How does a binder grip a surface that mixes aromatic rings, charged side chains and the exposed backbone of a strand? The rings need nonpolar company, while any polar group that gives up water needs a new partner. That is the problem posed by our target, a bacterial aldehyde ferredoxin oxidoreductase C-terminal domain-containing protein.

Target sequence: MKHELWTEGEKSQTFCLSGPRGDSARGLLGPGAKLAWTCEASSYFEAMTKYYEYMGWGEYKSGFPEQDKKTYKELGWE

Our binder is a nanobody, starting from this sequence: DVQLVESGGGLVQPGGSLRLSCVASGFFVGAYWMGWVRQAPGKGLEWVSEIDSDGTPNYADSVKGRFAISRDNAKNTLYLQMNRLKPEDTAVYYCARGEKRFWVIDYAGQGTQVTVSS

Computed backbone of the complex, before any changes:
Amino acid sequence: MKHELWTEGEKSQTFCLSGPRGDSARGLLGPGAKLAWTCEASSYFEAMTKYYEYMGWGEYKSGFPEQDKKTYKELGWE
Amino acid sequence: DVQLVESGGGLVQPGGSLRLSCVASGFFVGAYWMGWVRQAPGKGLEWVSEIDSDGTPNYADSVKGRFAISRDNAKNTLYLQMNRLKPEDTAVYYCARGEKRFWVIDYAGQGTQVTVSS
């Protein structure tokens, strides 16, 4: 599934799914928000791993990796 | 599906208290960085409070000493205890899941209205 990174100034970011499942986070964006980056991922864990690599933050470590590694297909979202 | 559902808002007099709840589904709240953000009428989004996966709370200066964030992992619920409420605390309060770096948000609730007025 496609993911979107939105930025507002230097301190605020929103990283969410494209489509309806990202609407709650995207709905908080102000008029100055810009789409900065997109990626494709099959799970939340993969998406966050790519996001961390894009930001240069090193390895993404999840507190609950079994939940995060479930694919969007396994969750019935695709 | 991931969902966050806020409740506990309302109309309260200055100096009063409210406790907000946020029930999560589709994920375990204890595994994530969680927070409360608020939006006053005609204003931008303001960060209020956060709780790390290890349970460490942090607060904006404007609410420190008056507000307390907590969670109940057994109920998968995040709380915000709000004491000594002021008119400037009037806002829609949103529960959010995210990442501590750059106050990243990936999911938020629909919000609950808090109104502090005589």

Nobody has measured binding here; every structure and outcome is a computed prediction. Numbering runs sequentially along each chain rather than following an antibody scheme. Each candidate makes one substitution in the reference, meaning the best binder so far.

## Tyr107Gln

Q: Does Tyr107Gln, in the binder's CDR3 loop, compromise recognition of the target?

A: Yes, predicted recognition is severely compromised. The tyrosine rests against Arg21 in a target helix, whereas the glutamine candidate cannot be placed reliably. A flat ring probably offers arginine a surface that a flexible amide cannot.

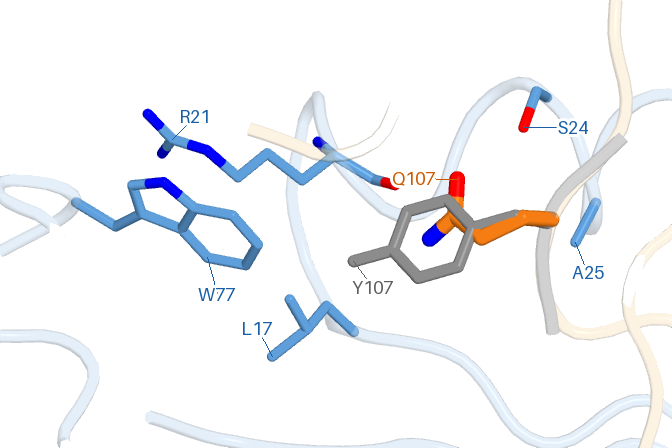
Tyr107Gln overlaid on the reference pose, with the old side chain gray, the new one orange and target residues, including Arg21 and Trp77, blue. Only one of the repeated predictions is pictured each time, with dashes for its possible hydrogen bonds; only those that persist from model to model count as bonds in the text.

## Arg101Trp

Q: Would Arg101Trp, also in CDR3, be a step backward?

A: Yes, modelled binding worsens sharply. Arginine lies against Trp57 in a target loop; with tryptophan, no trustworthy arrangement emerges. A slender, positively charged side chain may suit that aromatic neighbour better than another bulky ring.

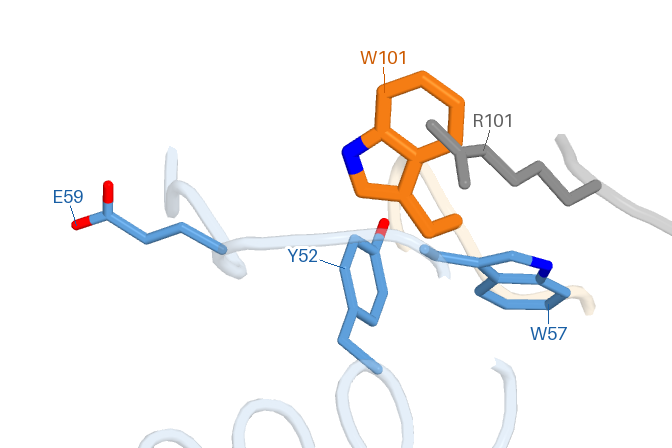
Arg101Trp overlaid on the reference pose, near target Tyr52, Trp57 and Glu59.

## Asp106Gln

Q: Does the CDR3 candidate Asp106Gln gain or lose affinity?

A: It gains predicted affinity and becomes the reference. Glutamine keeps aspartate's hydrogen bond to target Tyr44 and also leans against that residue, while binder Arg101 picks up contact with target Tyr52. A longer, neutral side chain seems better suited to these largely nonpolar surroundings.

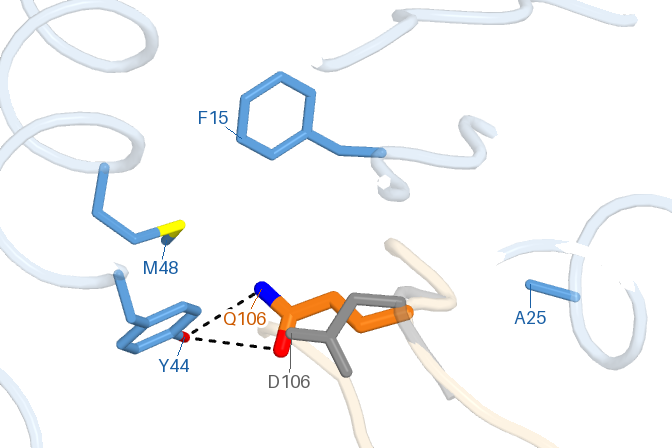
Asp106Gln among target Phe15, Ala25, Tyr44 and Met48.

## Trp103Tyr

Q: Does recognition suffer with Trp103Tyr, midway along CDR3?

A: No, computed recognition improves, and we carry the substitution forward. Tryptophan only grazes target Lys11, Ser12 and Gln13, and tyrosine just brushes Gln13. Such faint contacts do not explain the gain.

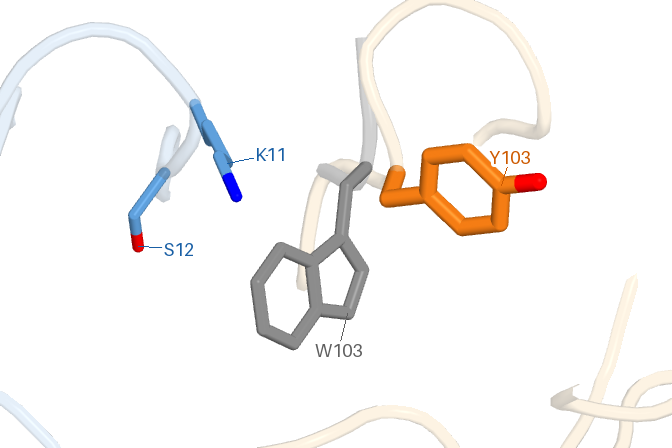
Trp103Tyr beside target Lys11 and Ser12.

## Tyr32Ser

Q: Would Tyr32Ser, in CDR1, set this binder back?

A: Yes, binding is predicted to worsen. Tyrosine nestles against target Tyr44, Gln67 and Asp68, hydrogen bonding to the last. Serine, presumably too short, makes no lasting contact. Binder Arg97 now meets target Tyr44 and forms a salt bridge with Asp68, and binder Phe28 gains a backbone hydrogen bond to target Gln67, but these do not compensate.

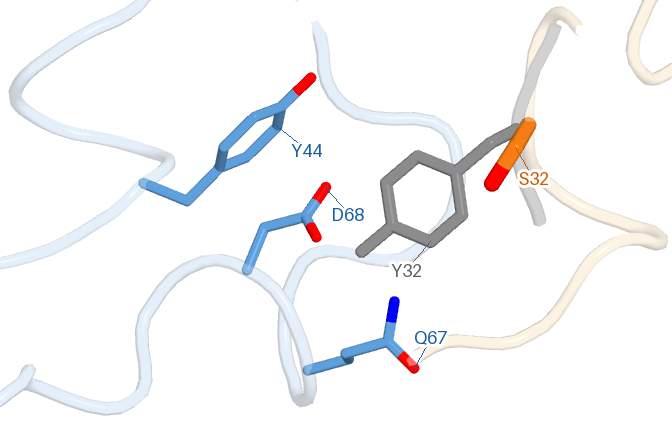
Tyr32Ser facing target Tyr44, Gln67 and Asp68.

## Arg101Pro

Q: Tell me, does Arg101Pro gain or lose affinity?

A: It loses a great deal of predicted affinity. Proline still touches target Trp57, but binder Val2 and Tyr32 lose their packing against target Trp77 and Gln67, respectively. Touching Trp57 is apparently insufficient: arginine's reach or charge may matter, and proline may also constrain the loop.

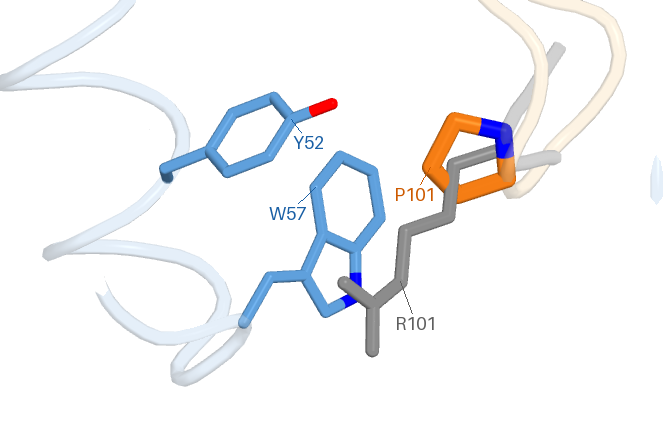
Arg101Pro beside target Tyr52 and Trp57.

## Phe102Gly

Q: Does Phe102Gly, which removes a CDR3 side chain, compromise recognition?

A: No, modelled recognition improves, and this candidate becomes the reference. Phenylalanine presses against target Gln13, Met55 and Trp57, while glycine merely skims Lys11, Gln13 and Trp57. The contacts cannot explain the benefit; perhaps glycine lets the loop turn with less strain.

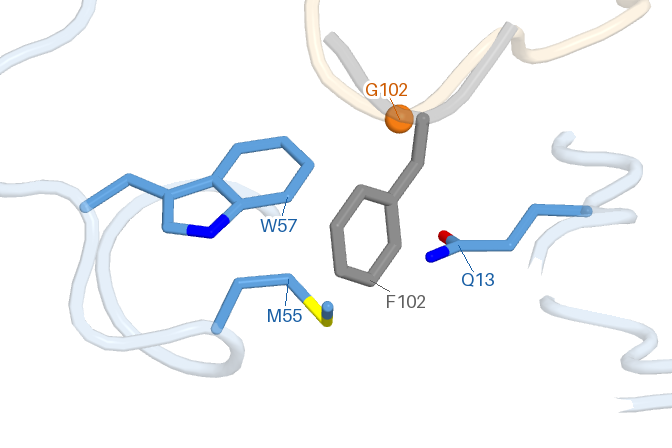
Phe102Gly near target Gln13, Met55 and Trp57.

## Ile105Leu

Q: Would Ile105Leu, where CDR3 pairs with a target strand, be a step backward?

A: Yes, a large one in the prediction. The backbone hydrogen bonds to target Gln13 and Phe15 survive, but packing against Ala25 disappears. Binder Asp1 and Ala108 also stop resting on target Arg21 and Leu28, respectively. Isoleucine branches next to the backbone, which favors strands and may give a fit that its isomer misses.

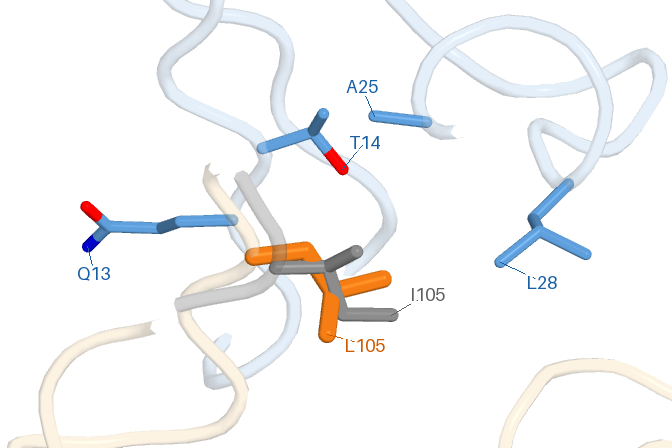
Ile105Leu with target Gln13, Thr14, Ala25 and Leu28.

## Tyr32Trp

Q: Does affinity rise or fall with the larger ring of Tyr32Trp?

A: Computed affinity falls steeply. Tryptophan keeps tyrosine's contacts with target Tyr44 and Gln67 and adds Phe64, but drops the hydrogen bond to Asp68. Binder Glu99 also loses its packing against target Tyr52. Extra surface seems a poor exchange for tyrosine's hydroxyl and fit.

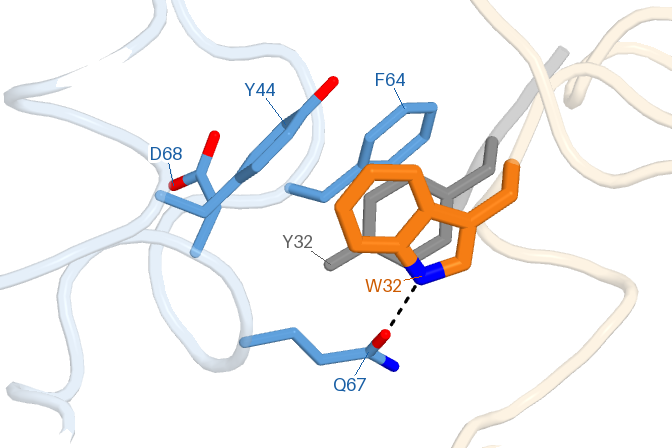
Tyr32Trp among target Tyr44, Phe64, Gln67 and Asp68.

## Gln106Tyr

Q: Does Gln106Tyr impair recognition?

A: Yes, predicted recognition suffers, so glutamine stays. Tyrosine lies against target His3, Phe15, Cys16 and Tyr44, trading the hydrogen bond to Tyr44 for bonds to His3 and Tyr72. Meanwhile, binder Asp1 loses packing against target Arg21, and binder Tyr32 its hydrogen bond to target Gln67. Accommodating the ring may disturb the wider interface.

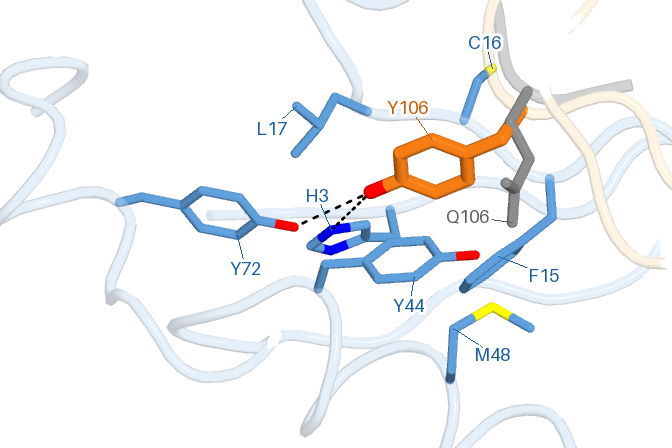
Gln106Tyr with target residues including His3, Phe15, Tyr44 and Tyr72.

## Tyr107Asn

Q: Would Tyr107Asn be a setback?

A: Yes, expected binding is far weaker. In this reference, tyrosine only brushes target Leu17, Arg21, Ser24, Ala25 and Trp77. Asparagine no longer reaches Leu17 or Trp77, and binder Tyr32 lets go of target Gln67. With both amides faring badly, the ring may help seat the binder despite its light touch.

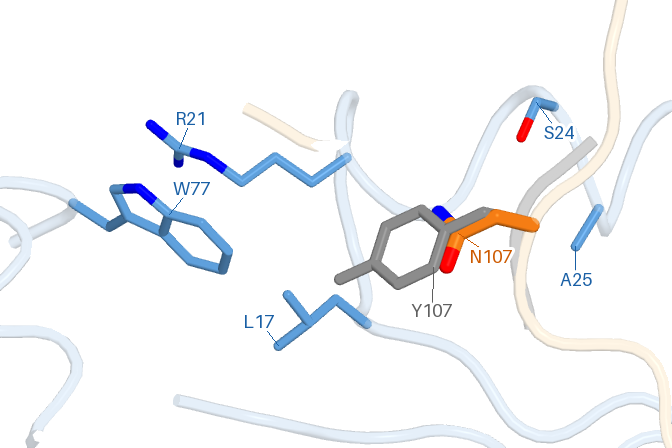
Tyr107Asn near target Leu17, Arg21, Ser24, Ala25 and Trp77.

## Tyr32Arg

Q: Can you tell me whether Tyr32Arg gains or loses affinity?

A: It loses heavily in the prediction. Arginine forms a salt bridge with target Asp68 and still hydrogen bonds to Gln67, but gives up tyrosine's packing against Tyr44 and Gln67. Binder Val2 also slips off target Trp77. Charge pairing apparently cannot replace the ring.

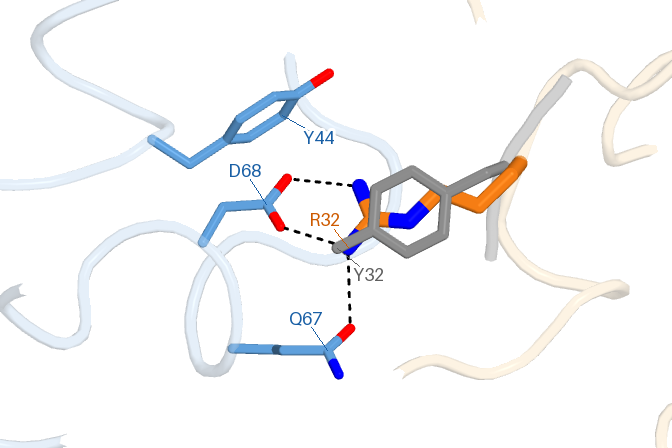
Tyr32Arg facing target Tyr44, Gln67 and Asp68.

## Glu99Trp

Q: Does Glu99Trp, early in CDR3, compromise recognition?

A: Yes, modelled recognition deteriorates greatly. Glutamate lies along Met48 and Tyr52 of a target helix and hydrogen bonds to that tyrosine. The tryptophan candidate has no dependable placement, plausibly because its ring is bulky and cannot accept that bond.

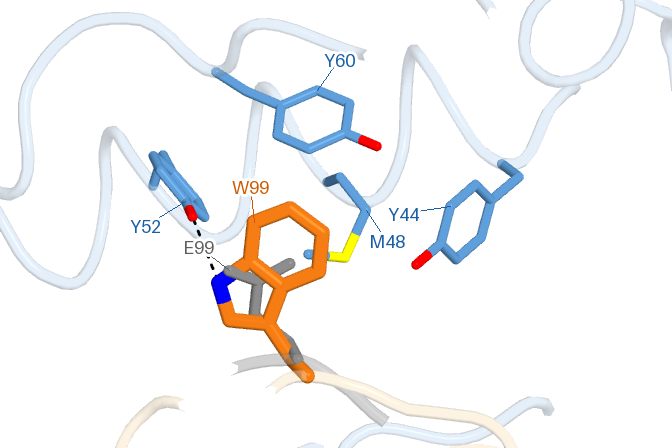
Glu99Trp overlaid near target Tyr44, Met48, Tyr52 and Tyr60.

## Glu99Ile

Q: Would a smaller hydrophobic substitution, Glu99Ile, be a step backward?

A: Yes, predicted binding worsens drastically. Isoleucine loses the hydrogen bond and only grazes target Met48, Tyr51, Tyr52 and Trp57. The binder shifts, its Val2 leaving target Trp77 and its Tyr32 leaving target Gln67. Glutamate's reach and polar tip may hold the orientation.

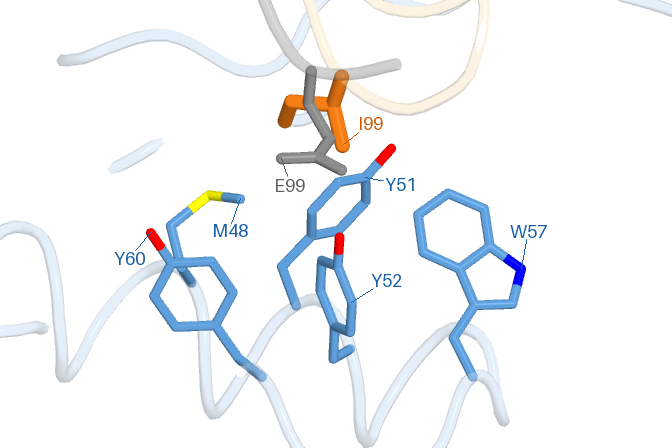
Glu99Ile among target Met48, Tyr51, Tyr52, Trp57 and Tyr60.

## Gly26Thr

Q: Does Gly26Thr, at the start of CDR1, gain or lose affinity?

A: It loses computed affinity. Glycine has no stable target contact, and threonine scarcely reaches target Gln67. Hydrogen bonds vanish between binder Asp1 and target Trp77, and between binder Tyr32 and target Gln67. Glycine may permit a loop shape that threonine resists.

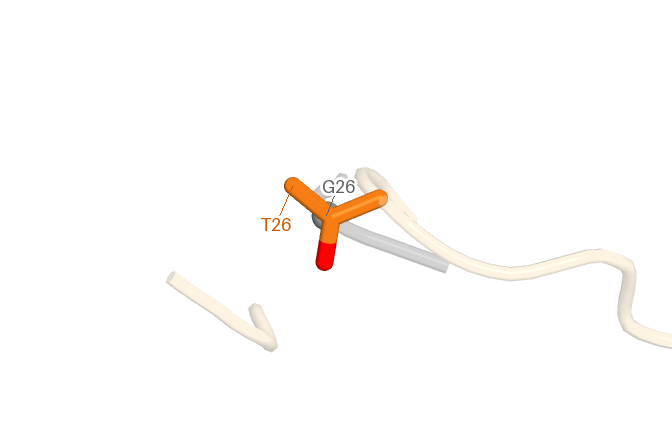
Gly26Thr, with no target residue close enough to draw.

## Ile105Asn

Q: Does the polar substitution Ile105Asn harm recognition?

A: Yes, predicted recognition is badly damaged. Isoleucine pairs its backbone with target Gln13 and Phe15 and covers Ala25, whereas the asparagine candidate finds no convincing position. Together with leucine's result, this suggests that the site needs a nonpolar side chain of a particular shape.

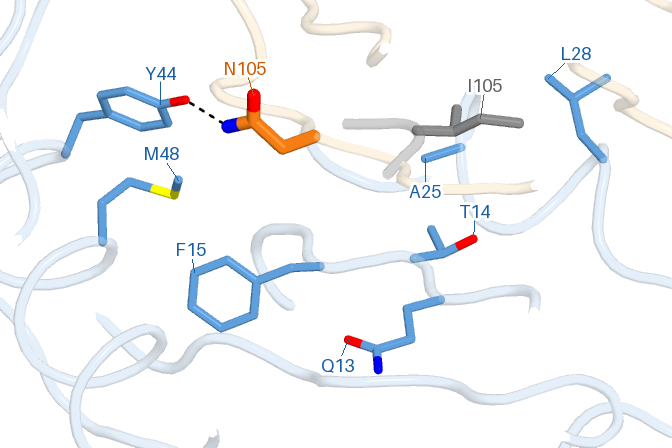
Ile105Asn with target residues including Gln13, Phe15, Ala25 and Leu28.

## What the target asks for

The best design of the series combines Asp106Gln, Trp103Tyr and Phe102Gly. It is predicted to bind far better than the start, with a confidently modelled interface.

Final sequence: DVQLVESGGGLVQPGGSLRLSCVASGFFVGAYWMGWVRQAPGKGLEWVSEIDSDGTPNYADSVKGRFAISRDNAKNTLYLQMNRLKPEDTAVYYCARGEKRGYVIQYAGQGTQVTVSS

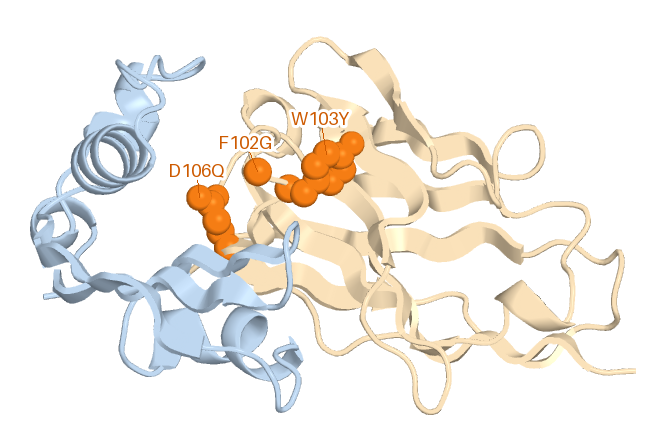
The final complex, with the target pale blue, the binder pale orange and side chains that differ from the start as orange spheres.

The predictions favor a CDR3 that pairs with the target's strand through isoleucine at 105, followed by neutral glutamine at 106 against target Tyr44. They favor glutamate at 99 bonding to target Tyr52, arginine at 101 along target Trp57, and a tyrosine ring at 107. In CDR1, tyrosine at 32 supplies both packing and hydrogen bonds around target Gln67 and Asp68.

Other modelled contacts go untested by substitution. Binder Phe28 and Ala31 cover target Phe64; binder Leu45, Tyr94 and Ala108 surround target Leu28; binder Val104 lies against the target's strand and Tyr51; and binder Asp1 and Val2 engage target Arg21 and Trp77.

Where the binder makes little contact, the predictions prefer glycine at 26 and 102 and tyrosine at 103. They argue against tryptophan at 32, 99 or 101, proline at 101, amides at 107, and even leucine at 105. Nor do they reward contact for its own sake: tyrosine at 106 touches more of the target and fares worse, while glycine at 102 touches less and fares better.